Target, the copper-sensing transcriptional repressor CsoR from Bacillota: MSNEKVLLRLKTARGQIDAVIKMIEDGRYCIDISNQLLAIQSLIKNANNEVLSNHLNNCVKNAVNEHDADQKIDEVIKLLSKL

Starting binder, an 87-residue minibinder: PSPADRANNREIERALRRLARMYERAKAEPASRKRLAMLDRVLAEQKEVRAEARNPELKGQVRRAMIDVLYLIHKTNMDVNDIEAAQ

Structure prediction before any mutation:
């Protein structure tokens, strides 16, 4: 798992959440606030996609030969169905 | 191996060839919700074939094929997400 990329995306999202809070306190236009929230949502989605990409890459190597291969595959199926 | 085991092997091998063709048709589609729907169908059938396979090596082949489909679903989700974010 590449924790460095995931952490960077999450730290960026944290900073943007702080910025949106200030926009609301300053009475900024609701559409501007909404657009910024959508940008944050995209950062969180991309962080989650990176986590899953790293997990799938690890599973490709050895999942078919491991004792719990069916369970690992089914967990990924469930996660992907939520996206 | 019993006659039932040999019949099961032939059935699973036939299913794997059919599902591989379905996968390739989905892969040929551009990254889209249509491709996702096609891949979801392939995955659902692969789950049934995995459950029915008696031969451990064929069951392993089904698992590998399922992982390939899951990877393409994930990549397709990312591509669709990027297209929507750019709009």
């Amino acid at each position: 798992m590449s924790n460095e990329k995931v952490l960077l995306r999450l730290k960026t999202a944290r900073g943007q959440i702080d910025a949106v809070i200030k926009m609301i306190e300053d009475g900024r236009y609701c559409i501007d606030i909404s657009n910024q929230l959508l940008a944050i949502q995209s950062l969180i989605k991309n962080a989650n996609n990176e986590v899953l990409s790293n997990h799938l890459n690890n599973c490709v190597k050895n999942a078919v030969n491991e004792h719990d291969a069916d369970q690992k595959i089914d967990e990924v199926i469930k996660l992907l169905s939520k996206l | 191996p019993s006659p039932a085991d040999r019949a099961n092997n032939r059935e699973i091998e036939r299913a794997l060839r059919r599902l591989a063709r379905m996968y390739e048709r989905a892969k040929a589609e551009p990254a889209s919700r249509k491709r996702l729907a096609m891949l979801d169908r392939v995955l659902a059938e692969q789950k049934e074939v995995r459950a029915e396979a008696r031969n451990p090596e064929l069951k392993g082949q089904v698992r590998r094929a399922m992982i390939d489909v899951l990877y393409l679903i994930h990549k397709t989700n990312m591509d669709v997400n990027d297209i929507e974010a750019a709009q």

The site was mostly helical. Target L52, L56, V60, V64, I73, V76, I77 and L80 formed a hydrophobic surface, flanked by acidic D70 and D74 and polar N46, N49, S53 and N57. The binder met it with helices 2 and 3.

All structures and outcomes here were computed, and none was measured in an assay. Each candidate was compared with the parent sequence, the top-ranked design at that point.

## Candidate 1: position 50

Swapping R to Q at position 50 caused a large predicted loss. From helix 2, binder R50 had formed salt bridges with target D70 and D74. Neutral glutamine could not replace that charge pairing, which may explain why no reliable complex emerged.

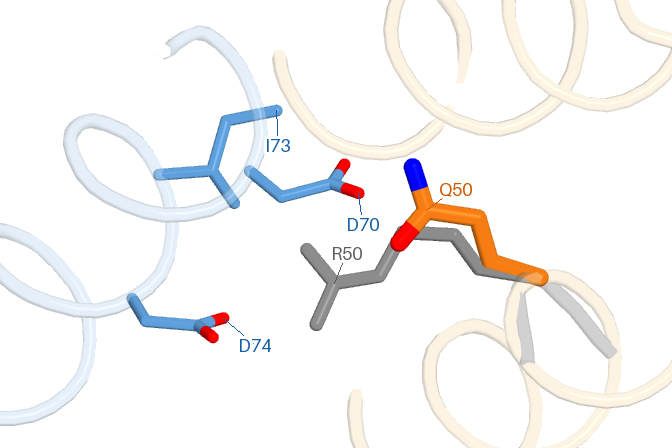
R to Q at binder position 50, overlaid on the parent's pose near target D70, I73 and D74, with the old side chain gray, the new one orange and target residues blue. The close-ups each come from a single predicted structure, whose polar contacts are dashed; some don't hold up in repeat predictions, and the text doesn't count them.

## Candidate 2: positions 47 and 63

With K to L at position 47 and R to F at position 63, the candidate ranked far worse. Binder K47 had grazed target D74, while R63, on helix 3, had paired with target D70 and lain against V64 and I73. Both swaps removed positive charge near the acidic patch, but neither could be blamed alone, and the binder's placement became uncertain.

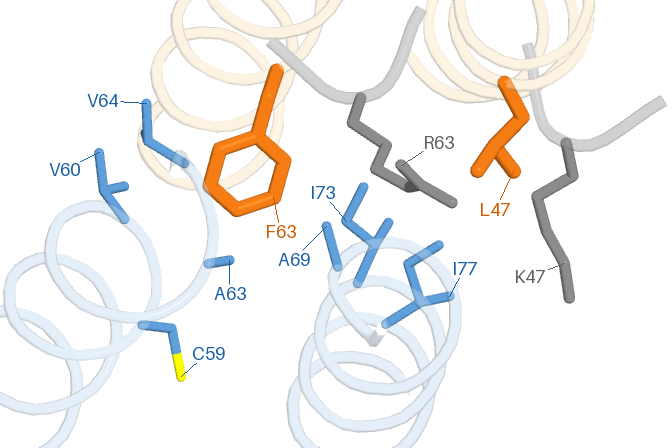
K to L at position 47 and R to F at position 63, with target V64, I73 and I77.

## Candidate 3: positions 71 and 82

Y to F at position 71 and D to Q at position 82 left predicted binding about level. On helix 3, binder F71 kept the tyrosine's contact with target L56 and added V60, suggesting the hydroxyl was dispensable. Position 82 made no lasting contact either way. The parent sequence stayed.

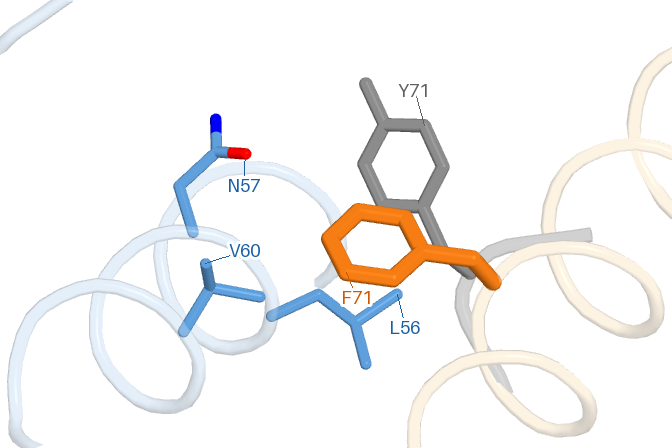
Y to F at position 71, with target L56, N57 and V60.

## Candidate 4: positions 50 and 70

Predicted binding was much weaker with R to L at position 50 and L to P at position 70. Binder R50 lost its charge, and proline, which disrupts helices, replaced a helix 3 leucine that had rested on target V76, I77 and L80. Either could explain the lack of a dependable pose.

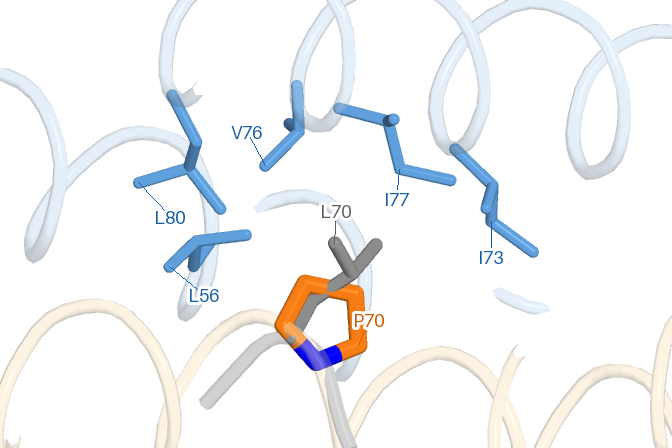
L to P at position 70, with target V76, I77 and L80.

## Candidate 5: positions 50 and 81

R to E at position 50, with N to Y at position 81, was expected to reduce affinity sharply. Binder E50 would probably repel target D70 and D74, while a bulky ring replaced the asparagine beside target K45. No trustworthy pose emerged, and the tyrosine's own effect remained unknown.

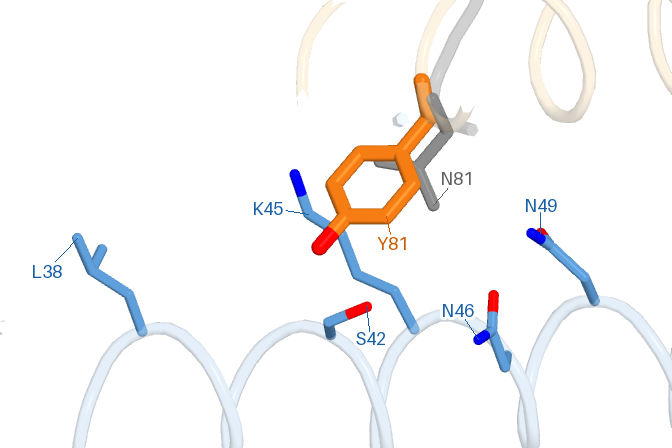
N to Y at position 81, overlaid on the parent's pose near target K45, N46 and N49.

## Candidate 6: position 63

R to Q at position 63 ranked about the same and was not kept. Binder Q63 still touched target I73 and traded the salt bridge to D70 for a hydrogen bond. Binder K59 now paired with that aspartate, possibly compensating.

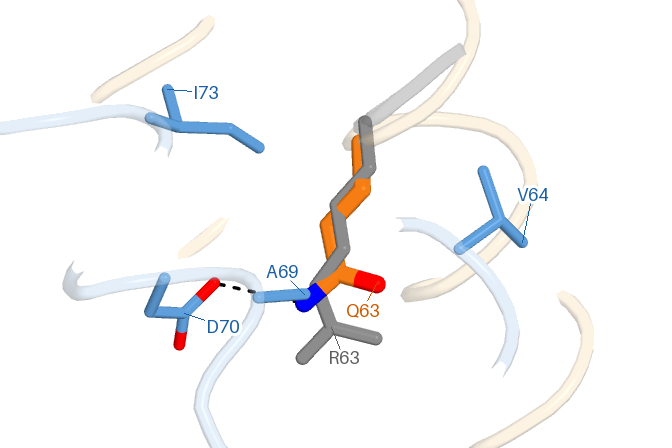
R to Q at position 63, with target V64, D70 and I73.

## Candidate 7: position 63

A large predicted loss followed R to N at position 63. Asparagine is one carbon shorter than glutamine, so it perhaps could not reach target D70 and I73, although the pose was too uncertain to confirm this.

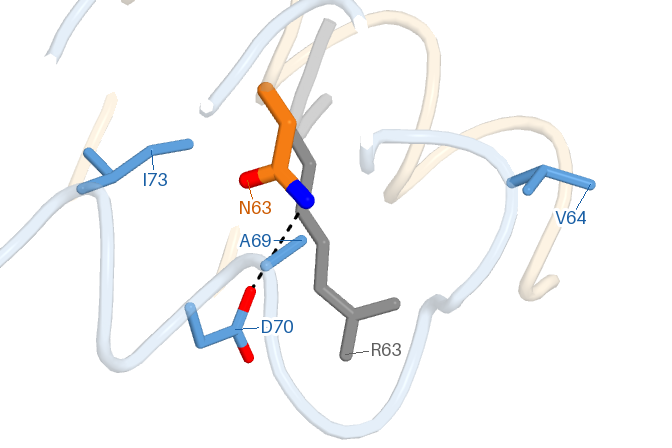
R to N at position 63, with target V64, D70 and I73.

## Candidate 8: position 74

H to L at position 74 gave a predicted gain and entered the parent sequence. On helix 3, binder H74 had hydrogen-bonded to target S53 and the N49 backbone. Leucine gave up those bonds, stayed against N49, L52 and S53, and reached L80, while binder I67 and L70 picked up target L56. A compact hydrophobic side chain apparently suited this leucine-lined spot.

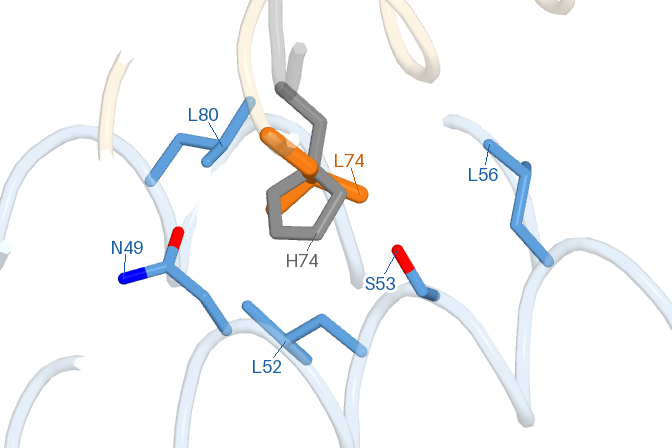
H to L at position 74, with target N49, L52, S53 and L80.

## Candidate 9: position 50

R to H at position 50 weakened predicted binding. Binder H50 hydrogen-bonded to target D70, but the salt bridges to D70 and D74 vanished. Shorter and mostly neutral, histidine seemed only a partial substitute, so the arginine stayed.

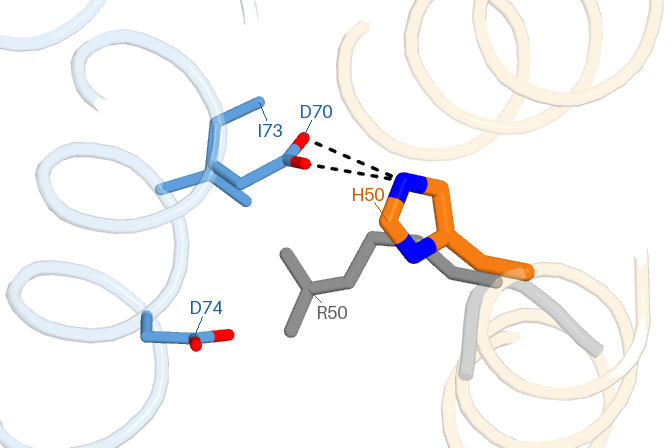
R to H at position 50, with target D70, I73 and D74.

## Candidate 10: position 77

The candidate with N to T at position 77 ranked worse. Binder N77, on helix 3, had hydrogen-bonded to target N49, whereas threonine only brushed N46 and N49. Its hydroxyl probably lacked the amide's reach.

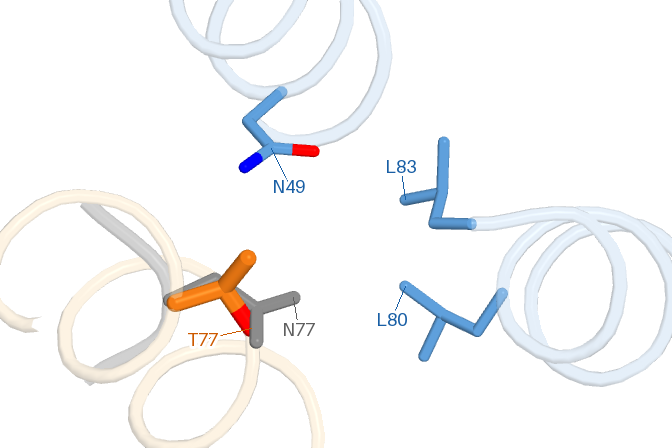
N to T at position 77, with target N49, L80 and L83.

## Candidate 11: position 70

L to I at position 70 was not expected to change affinity appreciably. Binder I70 kept target L56 and I77 and exchanged V76 for L80, so this surface seemed to accept either shape. Leucine was retained.

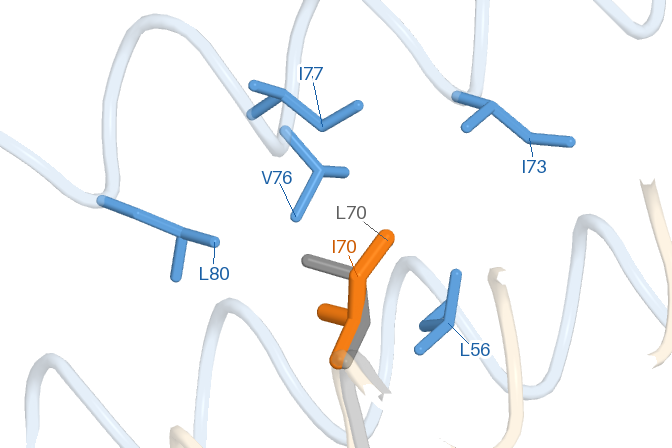
L to I at position 70, with target L56, V76, I77 and L80.

## Candidate 12: position 71

Y to D at position 71 was expected to enhance affinity and was carried forward. Binder Y71 had lain against target L56 and N57 and hydrogen-bonded to N57. The small carboxylate bonded to S53 as well as N57, plausibly a better match for this polar rim. Binder R63 and R64 also settled against target V64.

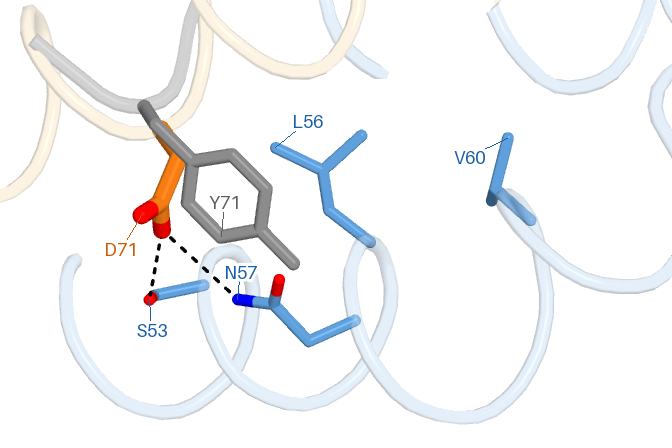
Y to D at position 71, with target S53, L56 and N57.

## Candidate 13: position 63

Swapping R to I at position 63 brought a predicted loss. Binder I63 touched target E66 and I73 but could form neither the salt bridge to D70 nor the hydrogen bond to the V64 backbone. The position seemed to need a polar tip as well as reach.

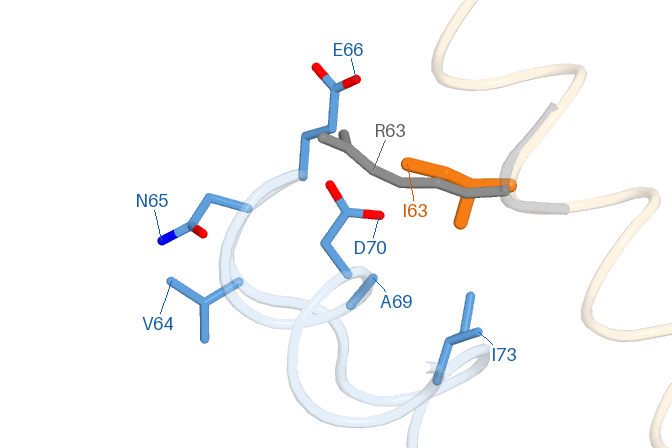
R to I at position 63, with target V64, E66, D70 and I73.

## Candidate 14: position 42

V to T at position 42 made no real difference to the ranking and was dropped. Neither side chain at this helix 2 position held a contact with the target.

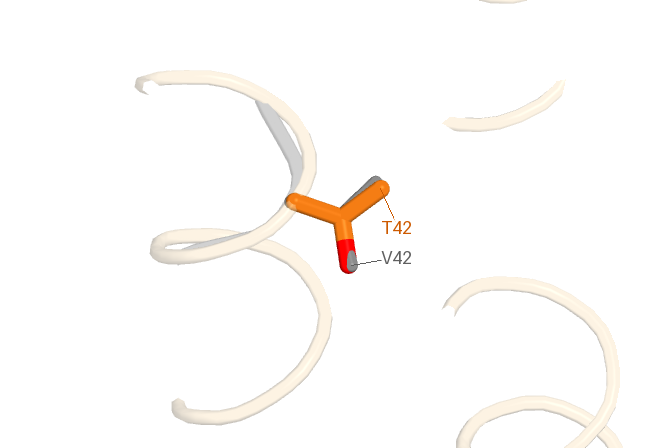
V to T at position 42, with no target residue close enough to draw.

## Candidate 15: positions 40 and 66

Predicted binding was stronger with D to G at position 40 and M to L at position 66, and both joined the parent sequence. Position 40, on helix 2, stayed clear of the target. On helix 3, binder M66 had skimmed target I73 and I77, and L66 skimmed only I73. Elsewhere, binder L70 regained target L80 and binder N77 nestled against N49. The swaps' own contacts did not explain the gain, and neither could take sole credit.

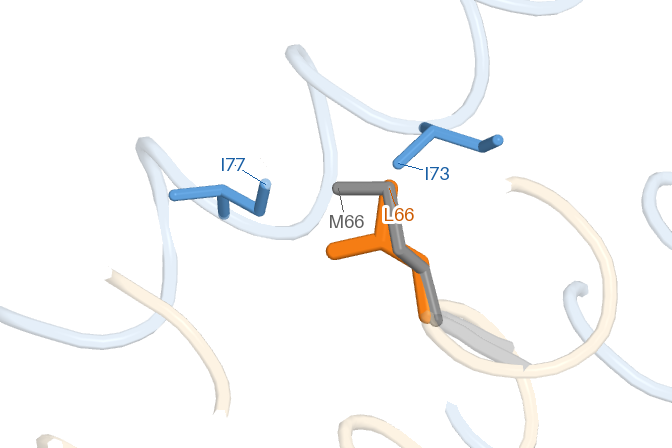
M to L at position 66, with target I73 and I77.

## Candidate 16: positions 63 and 71

Combining R to Q at position 63 with D to Q at position 71 produced a predicted loss. Binder Q63 hydrogen-bonded to target D70 in place of the salt bridge, and Q71 still bonded to S53 and N57. However, binder I67 lost target L56, and L74 lost L80. Q63 alone had been neutral, but in an earlier parent, so the cause remained unresolved.

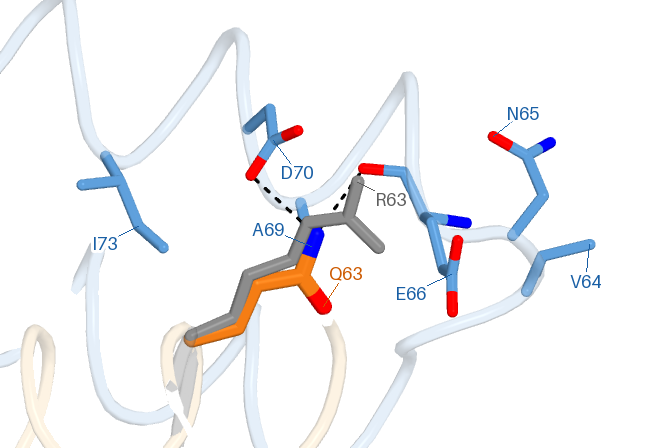
R to Q at position 63, with target V64, E66, D70 and I73.

## Candidate 17: position 82

Predicted binding held steady with D to L at position 82, which was not adopted. Binder D82 had hydrogen-bonded to target N46, while leucine only grazed S42 and N46. That peripheral bond apparently mattered little.

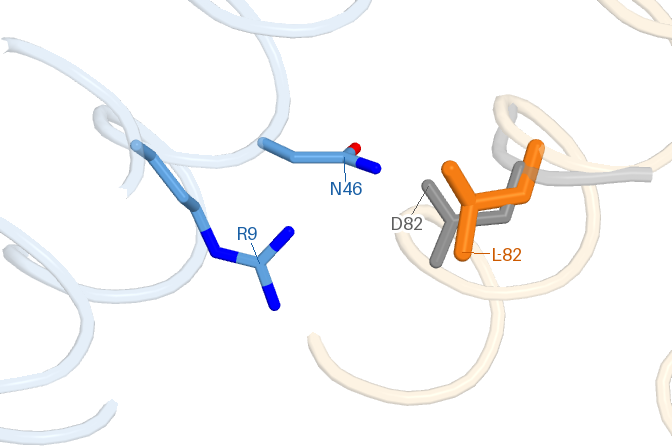
D to L at position 82, with target R9 and N46.

## Candidate 18: position 74

L to P at position 74 ranked worse. Binder P74 kept target N49, S53 and L80 but lost L52 and L56, and binder L70 slipped off V76 and L80. Proline probably filled the space poorly and strained helix 3.

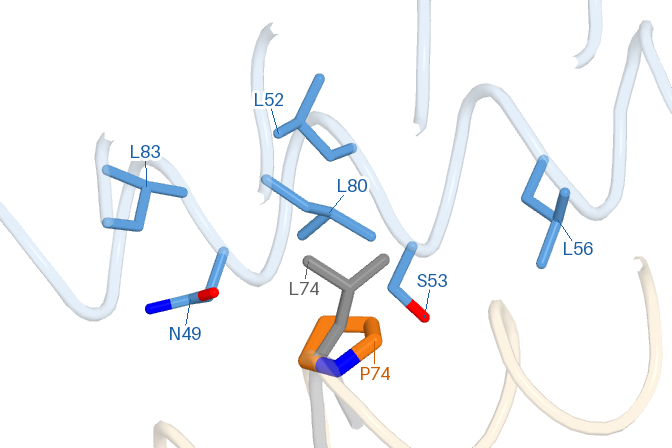
L to P at position 74, with target N49, L52, L56 and L80.

## Candidate 19: position 74

L to Y at position 74 was expected to reduce affinity. Binder Y74 reached target L83 and hydrogen-bonded to the V76 backbone, but lost S53 and took over V76 from binder L70. The large ring may have crowded its neighbors, so leucine stayed.

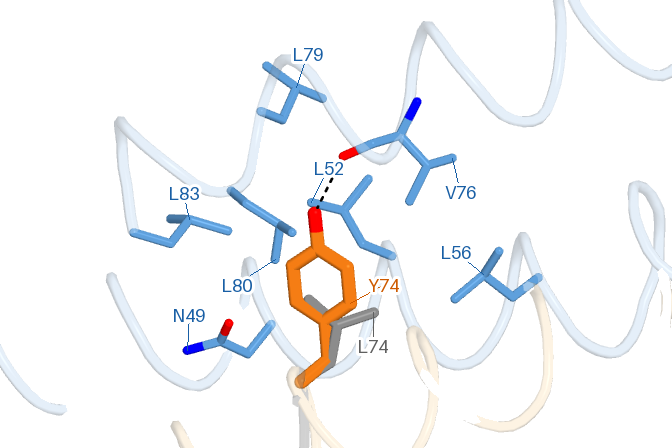
L to Y at position 74, with target L52, V76, L80 and L83.

## The final design

The best design was candidate 15: PSPADRANNREIERALRRLARMYERAKAEPASRKRLAMLGRVLAEQKEVRAEARNPELKGQVRRALIDVLDLILKTNMDVNDIEAAQ

It carried D to G at position 40, M to L at position 66, Y to D at position 71 and H to L at position 74. It ranked far better than the start, with a confidently predicted interface.

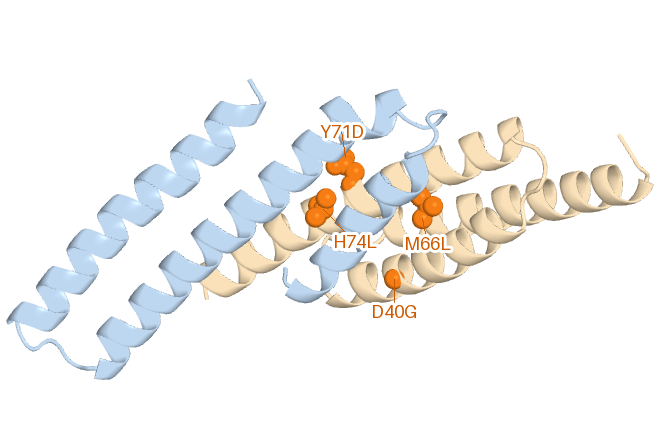
The final complex, with the target pale blue, the binder pale orange and side chains that differ from the start as orange spheres.

The predictions favored arginine at binder position 50, facing target D70 and D74; every candidate without it ranked worse. Binder position 63 favored a long side chain with a polar tip for target D70, with arginine the safest and glutamine tolerated in one setting.

Over the hydrophobic center, they favored leucine or isoleucine at binder position 70 and leucine at 74, supported by binder L43, I67 and I73, which were never varied. Along the polar rim, they favored aspartate at binder position 71 for target S53 and N57, and asparagine at 77 for target N49. Binder positions 42 and 82 tolerated the swaps tried.

The predictions argued against removing the charge at binder position 50, short or purely hydrophobic side chains at 63, proline in the contacting part of helix 3, and aromatic rings at 74.